# Binding a Reinekea NUDIX hydrolase with a minibinder

The target, a NUDIX hydrolase from Reinekea or possibly one domain of it: MSLNSLSKLKPCDLSAIELAQYPANNMANSQLHWAVIVARYQNQWVFVKHKDRTTLESPGGKREPGETIGECAHRELFEETGATNFNLEPMATYAIKLPHGELSYGQLFFASIDSLGPLPSSEIEKVVCSSKYPDAHTYPNVHPFLLDQVKNKLNLA

The starting minibinder, 66 residues long: MTVEEFIKALEEMIEENARILAKLAEYYKKHLSEEEAAENLANHALNFARQELRAIREFIEEQARQ

In silico complex, binder last:
Amino acid sequence: MSLNSLSKLKPCDLSAIELAQYPANNMANSQLHWAVIVARYQNQWVFVKHKDRTTLESPGGKREPGETIGECAHRELFEETGATNFNLEPMATYAIKLPHGELSYGQLFFASIDSLGPLPSSEIEKVVCSSKYPDAHTYPNVHPFLLDQVKNKLNLA
Amino acid sequence: MTVEEFIKALEEMIEENARILAKLAEYYKKHLSEEEAAENLANHALNFARQELRAIREFIEEQARQ
């Protein structure tokens, strides 16, 4: 479950994280702990609201043992949004600087969703589709940067 | 990237995509009708094939520019 891995750290702890981009091609799956998915559905951005939070975030989560980061991303997208027909592509590797200076590495994905179904997860309150990026983010020092990388790579306004 | 390195990376991509499809089938079996699961899995298989082909095309184009 994506937010369970991040829930070990309070959102304020993550606000101190320095973001760094690392070469994607040379990192083993065992080094990639997080998948974050910037998703679009019907020309809108897709965000999720966790029951425990007051803010919105991109779908995503921590890689489970025995899972590749691509497997993690596909599972998390389905689990957190109910997306069933979608295309999901890797975009970049990124790093989050944890409060004690350690780096934690993740993979950024872009998803083009064609079909949303019922939510399979009990931890998500709702899925929010919006033409605008939210003013308040669960991870304000991470997700706006990742969204911008997807927008730039896809040449979106 | 050498041809040998690319072929190894492509093989890994194909194998990973096959594992993803198998795991999606398990998840869909729990949550979707048989018809919905089959349709969505077929679409994913097609999308994976397109991704794999695009990787080959990009590698060939990269080699031609050198």

The site on the target comprises helical residues G70, E71, H74, R75, F78 and E79, strand residues T84 through L88, and loop residues G66, E67, T68 and P120. Every structure and binding effect here is a computational prediction, with no experimental measurement behind it.

Each round makes one replacement in the binder and compares the result with the parent sequence, the best design up to that point. The starting design has no reliable modelled position on the target.

## Round 1: Y28→E

Q: Which better describes the Y28→E variant: a stronger binder than the parent sequence, or a weaker one?

A: A weaker one, by prediction. An aromatic ring in the binder's first helix gives way to a negative charge. Neither version docks convincingly, so contacts cannot explain the difference. Y28 stays.

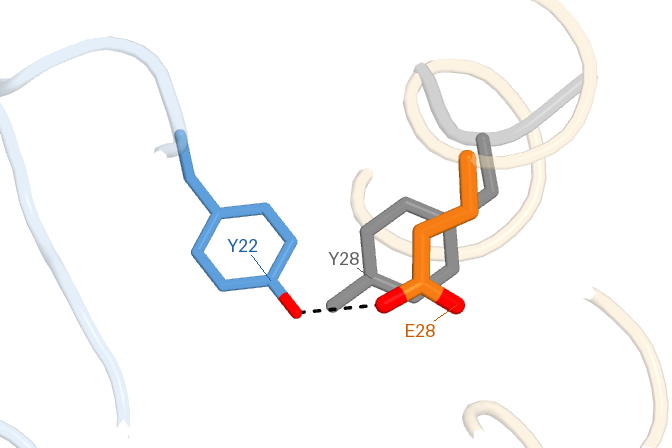
Y28→E near target Y22, with the old binder laid onto the new pose; in the close-ups, the old side chain is gray, the new one orange and target residues blue. Only one of the repeated predictions is pictured each time, with dashes for its possible hydrogen bonds; a bond that most other predictions lack is treated as absent in the text.

## Round 2: M13→R

Q: Is M13→R likely to hurt the interaction with the target?

A: No, it is predicted to help. The binder now settles into a defined position, yet R13, in its first helix, makes no lasting contact with the target. The benefit may be indirect, perhaps because a charged side chain suits an exposed helix surface better than methionine does. R13 joins the parent sequence.

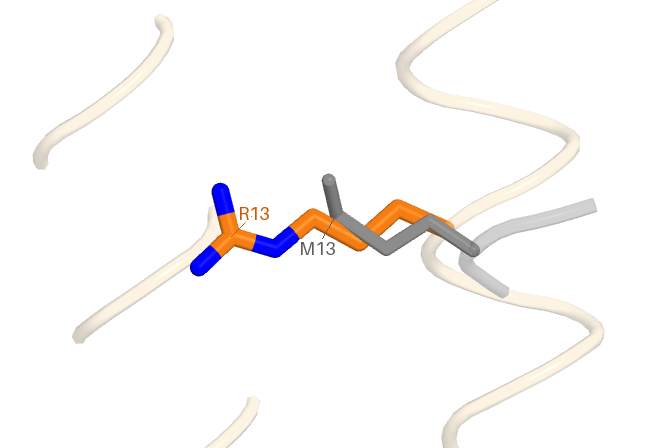
M13→R, with no target residue close enough to be drawn.

## Round 3: L24→V

Q: Does L24→V favour or disfavour binding?

A: It strongly disfavours predicted binding. L24, in the binder's first helix, rests against target H74, and with valine the design no longer docks reliably. Valine is shorter and branches next to the backbone, so it may both fall short of the histidine and suit the helix less well. L24 stays.

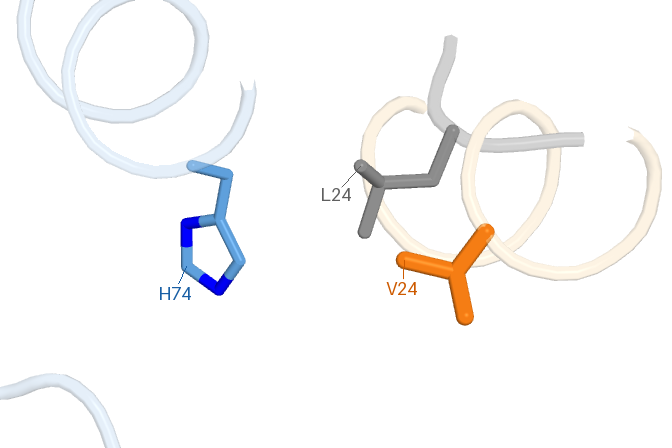
L24→V beside target H74.

## Round 4: Y27→L

Q: What happens to binding when the binder carries Y27→L?

A: It is expected to improve greatly. At this first-helix position, tyrosine and leucine both lie against target R75 and F78. Binder K23 also comes close to target R75, a pairing of like charges that hardly accounts for a gain. Leucine may simply fit the phenyl ring and the arginine's hydrocarbon stem better, with no hydroxyl to accommodate. L27 is carried forward.

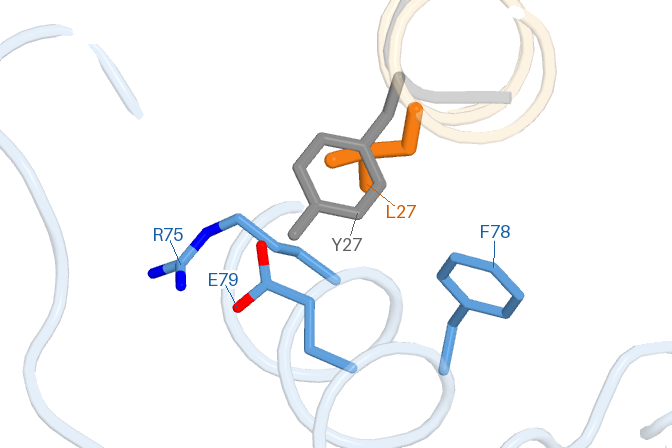
Y27→L with target R75, F78 and E79.

## Round 5: I20→V

Q: What is the verdict on I20→V: tighter, looser, or the same binding?

A: About the same, as modelled. Binder I20 sits against G70, E71 and H74 on the target's helix. Valine, one carbon smaller, loses G70 but keeps the other partners, which apparently suffices. With nothing gained, the parent sequence keeps I20.

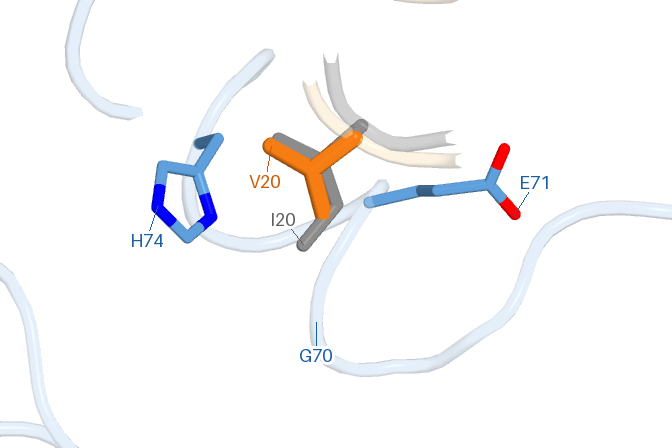
I20→V with target G70, E71 and H74.

## Round 6: N40→L

Q: Is the N40→L variant a stronger or a weaker binder than the parent sequence?

A: It is predicted to be weaker. Position 40, in the binder's second helix, touches target T84 with either side chain. Binder K23 gains contact with target E71, but binder Y28 loses its hydrogen bond to the T84 backbone. A nonpolar leucine may disturb this polar stretch of strand. N40 stays.

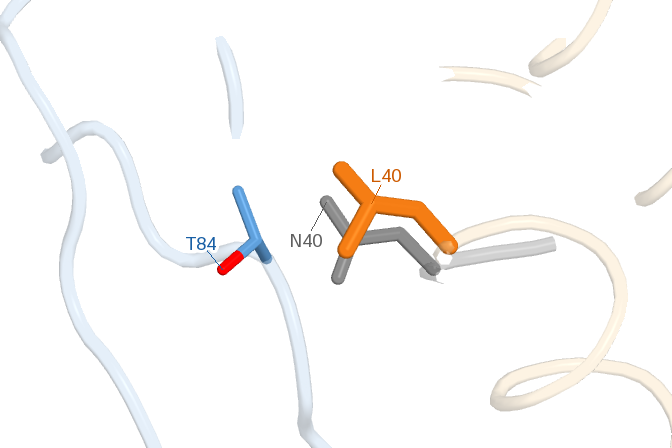
N40→L beside target T84.

## Round 7: R54→F

Q: Would you expect R54→F to harm the interaction?

A: No, the computed interaction stays about the same. R54, in the binder's second helix, forms a salt bridge with target E89, whereas phenylalanine finds no consistent partner. The bridge seems to contribute little, as is common when water competes for both charges. The replacement is not kept.

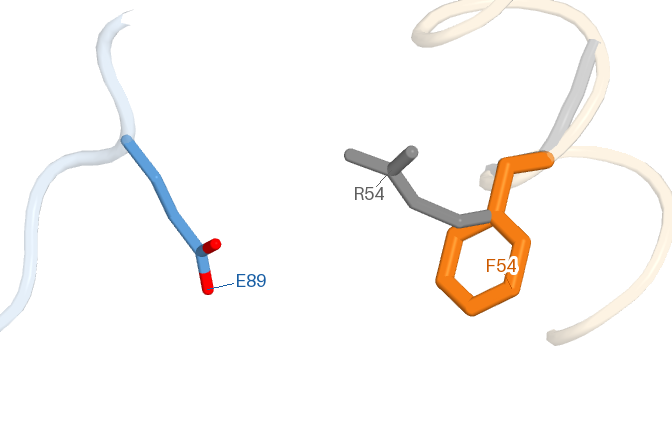
R54→F near target E89.

## Round 8: E16→D

Q: Does E16→D work for binding or against it?

A: Neither, according to the prediction. E16, in the binder's first helix, touches and hydrogen-bonds to target T68. The shorter aspartate keeps the charge but loses steady contact, while binder K23 gains contact with target E71. The bond to T68 therefore looks dispensable. E16 stays.

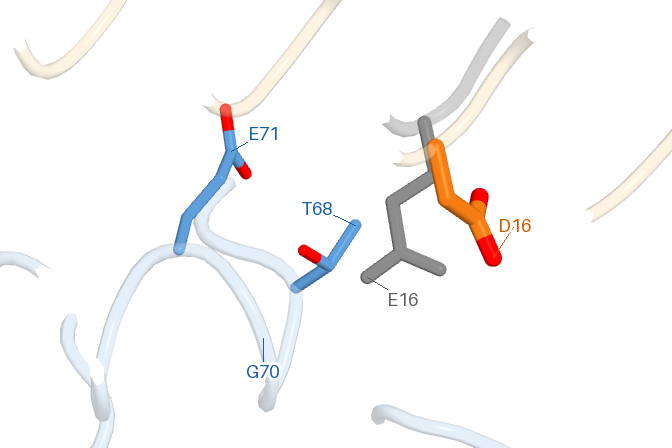
E16→D with target T68, G70 and E71.

## Round 9: E16→F

Q: How does binding respond to E16→F?

A: It is predicted to deteriorate. Phenylalanine gives up the contacts with target T68 and only grazes target N29, while binder K23 comes to rest against target R75. Aspartate also loses T68 without penalty, so the likelier problem is losing the negative charge or placing a bulky nonpolar ring in polar surroundings. The parent sequence is unchanged.

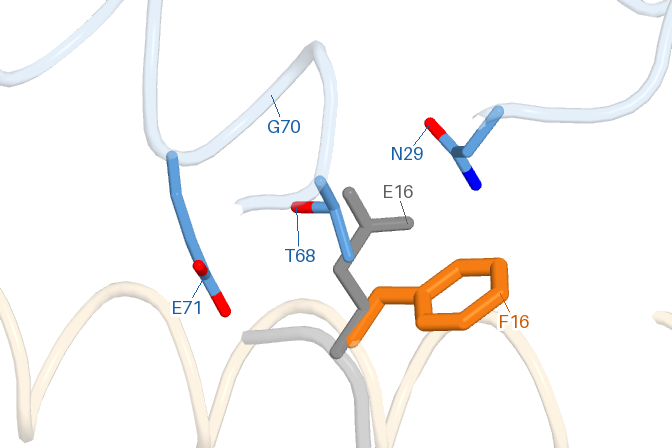
E16→F with target N29, T68, G70 and E71.

## Round 10: Y28→H

Q: Tighter, looser, or the same with Y28→H?

A: Looser, in the model. In the parent sequence, Y28 lies against target F78 and hydrogen-bonds to the backbone of target T84. Histidine keeps only the F78 contact, and its smaller, more polar ring probably covers this patch less well. Y28 stays.

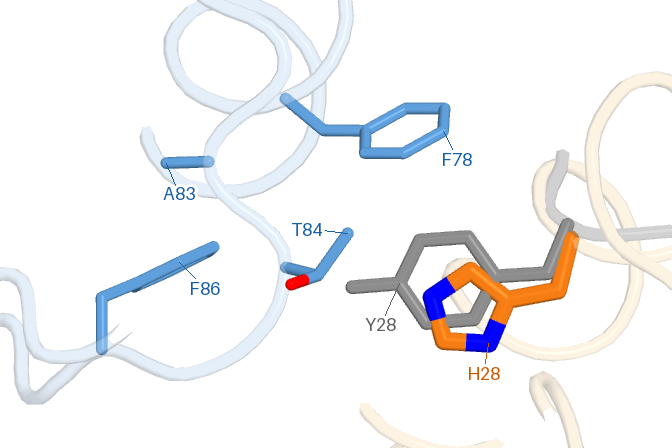
Y28→H with target F78, A83, T84 and F86.

## Round 11: Y28→N

Q: Does Y28→N make a stronger binder or a weaker one?

A: A much weaker one, by prediction. Asparagine holds on to neither target F78 nor T84. The binder's first helix also loses the K23 salt bridge to target E67, and its K23 and L27 draw away from target R75. New hydrogen bonds from binder N40 to the target's T84 backbone and from binder N43 to target N85 do not compensate. A small polar residue seems unable to anchor this part of the helix, and it is not kept.

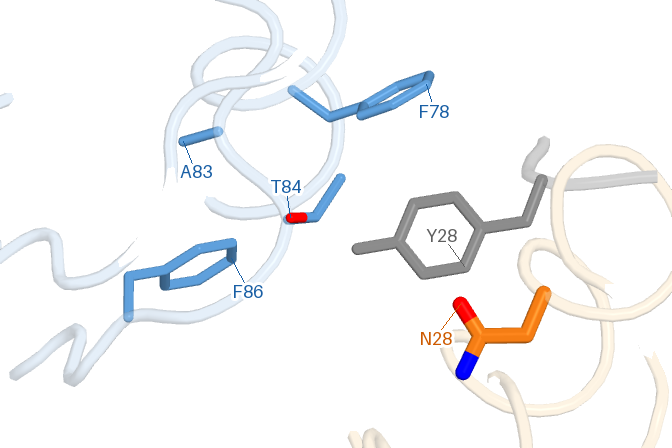
Y28→N with target F78, A83, T84 and F86.

## Round 12: I20→Y

Q: Is I20→Y likely to damage the interaction?

A: Yes, the predicted damage is large. Isoleucine fits against target G70, E71 and H74, but with tyrosine no dependable docked structure emerges. Since valine is tolerated, the likely cause is crowding: the two helices appear to approach too closely here for a large ring. I20 stays.

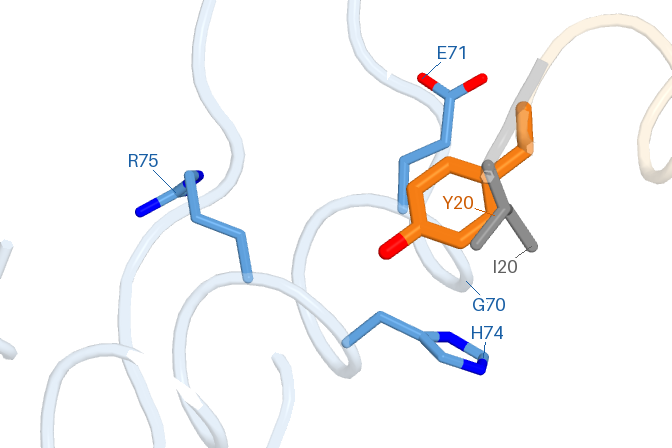
I20→Y with target G70, E71, H74 and R75.

## Round 13: Y28→F

Q: Is Y28→F favourable or unfavourable for binding?

A: It is computed to be favourable. Removing the hydroxyl removes the hydrogen bond to the target's T84 backbone, but the ring now lies against both F78 and T84. Binder N40 and N47 gain hydrogen bonds to target T84 and N85, respectively. Binder F48 leaves target H74, and the bridge from binder R54 to target E89 opens.

The ring, then, seems to matter more than the hydroxyl, whose removal may let neighbouring residues settle against the strand. F28 enters the parent sequence.

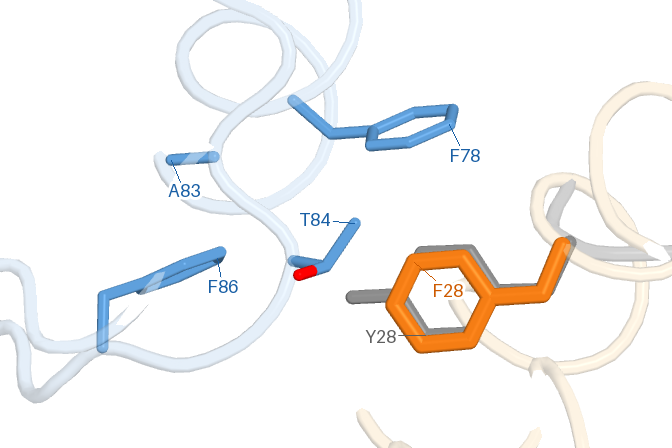
Y28→F with target F78, A83, T84 and F86.

## Round 14: F28→I

Q: What becomes of binding with F28→I?

A: It is expected to worsen. Isoleucine still touches target F78 and T84, but the interface shifts. Binder N40, H44 and F48 gain contacts with target N85, the F86 backbone and H74, respectively. Meanwhile binder R19 loses its bond to the target's G66 backbone and its packing against E71, and binder K23 loses its bridge to target E67. Being nonpolar is apparently not enough; a broad, flat ring may seat the first helix better. F28 stays.

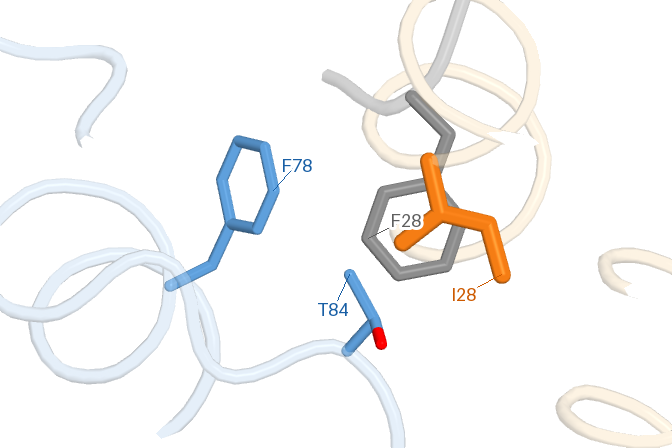
F28→I with target F78 and T84.

## Round 15: F28→K

Q: Is binding tighter, looser, or unchanged with F28→K?

A: Far looser, as predicted. Lysine touches target F78 and hydrogen-bonds to the T84 backbone, much as tyrosine does. The binder's F48 and R54 regain their target partners, but its R19 loses the G66 bond and E71 packing, and its N47 loses the bond to N85. A flexible, charged chain is probably costly to bury where a ring belongs, even when it finds a hydrogen bond. F28 is retained.

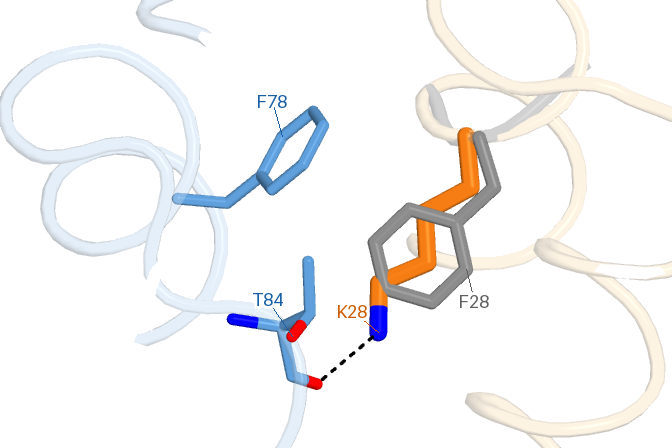
F28→K with target F78 and T84.

## Round 16: N43→G

Q: Stronger or weaker than the parent sequence: which describes N43→G?

A: Neither; its modelled binding is about equivalent. N43, in the binder's second helix, rests on target N85, which glycine scarcely reaches. Binder R19 loses its bond to the target's G66 backbone, while binder F48 and R54 recover target H74 and E89. Either these changes offset one another or the N43 side chain contributes little. N43 stays.

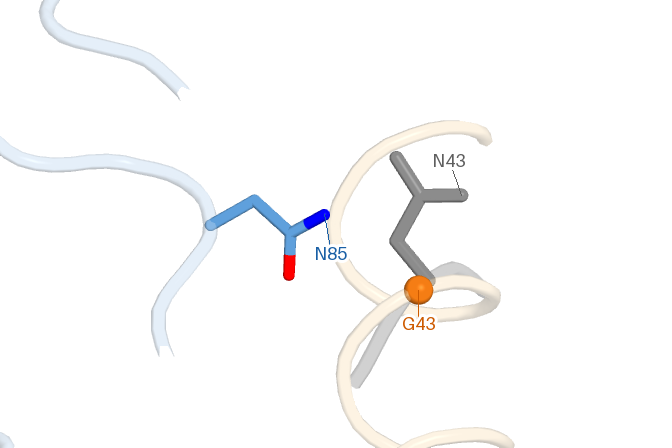
N43→G beside target N85.

## Round 17: F28→A

Q: Should we expect F28→A to hurt the interaction?

A: Yes, it is predicted to hurt. Alanine is too short to keep contact with target F78 and T84. Binder L32 also leaves T84, and binder R19 loses its G66 bond and E71 packing. Gains by binder N40, F48 and Q51, at the target's T84 backbone, H74 and N87 respectively, do not make up for this. The missing ring probably leaves a gap, and F28 stays.

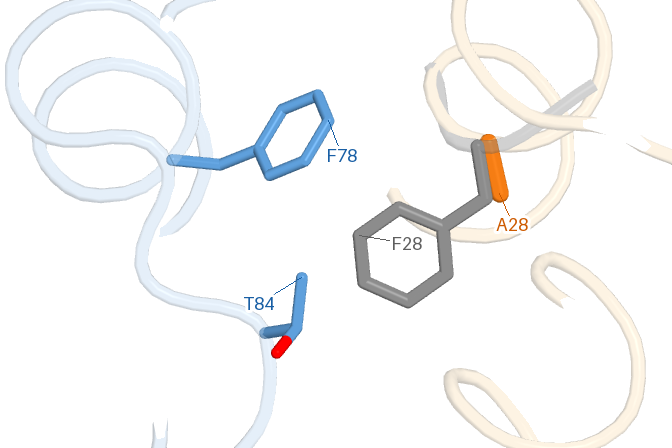
F28→A with target F78 and T84.

## The resulting design

The best design overall carries M13→R/Y27→L/Y28→F. It has a confidently modelled interface and is predicted to bind far better than the start.

Its sequence: MTVEEFIKALEERIEENARILAKLAELFKKHLSEEEAAENLANHALNFARQELRAIREFIEEQARQ

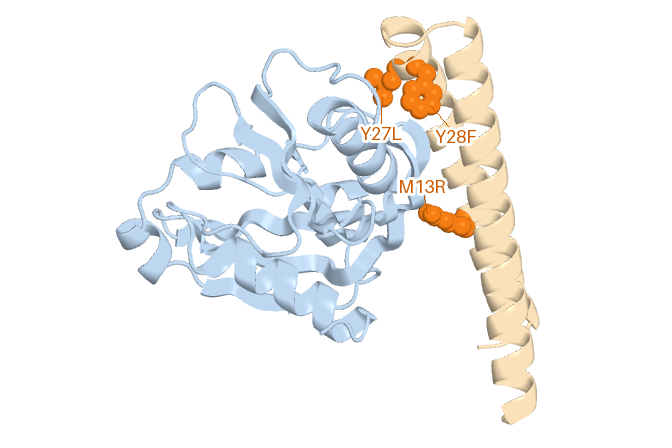
The whole final complex, with the target pale blue, the binder pale orange and side chains that differ from the start shown as orange spheres.

## What this target wants from a binder

The predictions favour a nonpolar face on the binder's first helix, laid along the target's helix from G70 to F78. They call for a compact isoleucine or valine at 20, leucine at 24 against H74, leucine at 27 against R75 and F78, and phenylalanine at 28 across F78 and T84. Binder H31 and L32 extend this patch to target P120 and T84, though neither is varied here.

Polar residues surround that core. Binder R19 and K23 form salt bridges with target E71 and E67, and binder N40, H44, N47 and Q51 hydrogen-bond along the target's strand from T84 to N87. Of these, only position 40 is tested, where asparagine is favoured over leucine. Either acidic residue suits binder position 16, and arginine at 13 helps without steady contact. Positions 43 and 54 each tolerate the replacement tried.

The predictions argue against a large ring at binder position 16 or 20, valine at 24, and tyrosine at 27. At 28 they disfavour small, polar or charged side chains, and even isoleucine falls short of the ring. Throughout, a good nonpolar fit appears to matter more than any single hydrogen bond or salt bridge.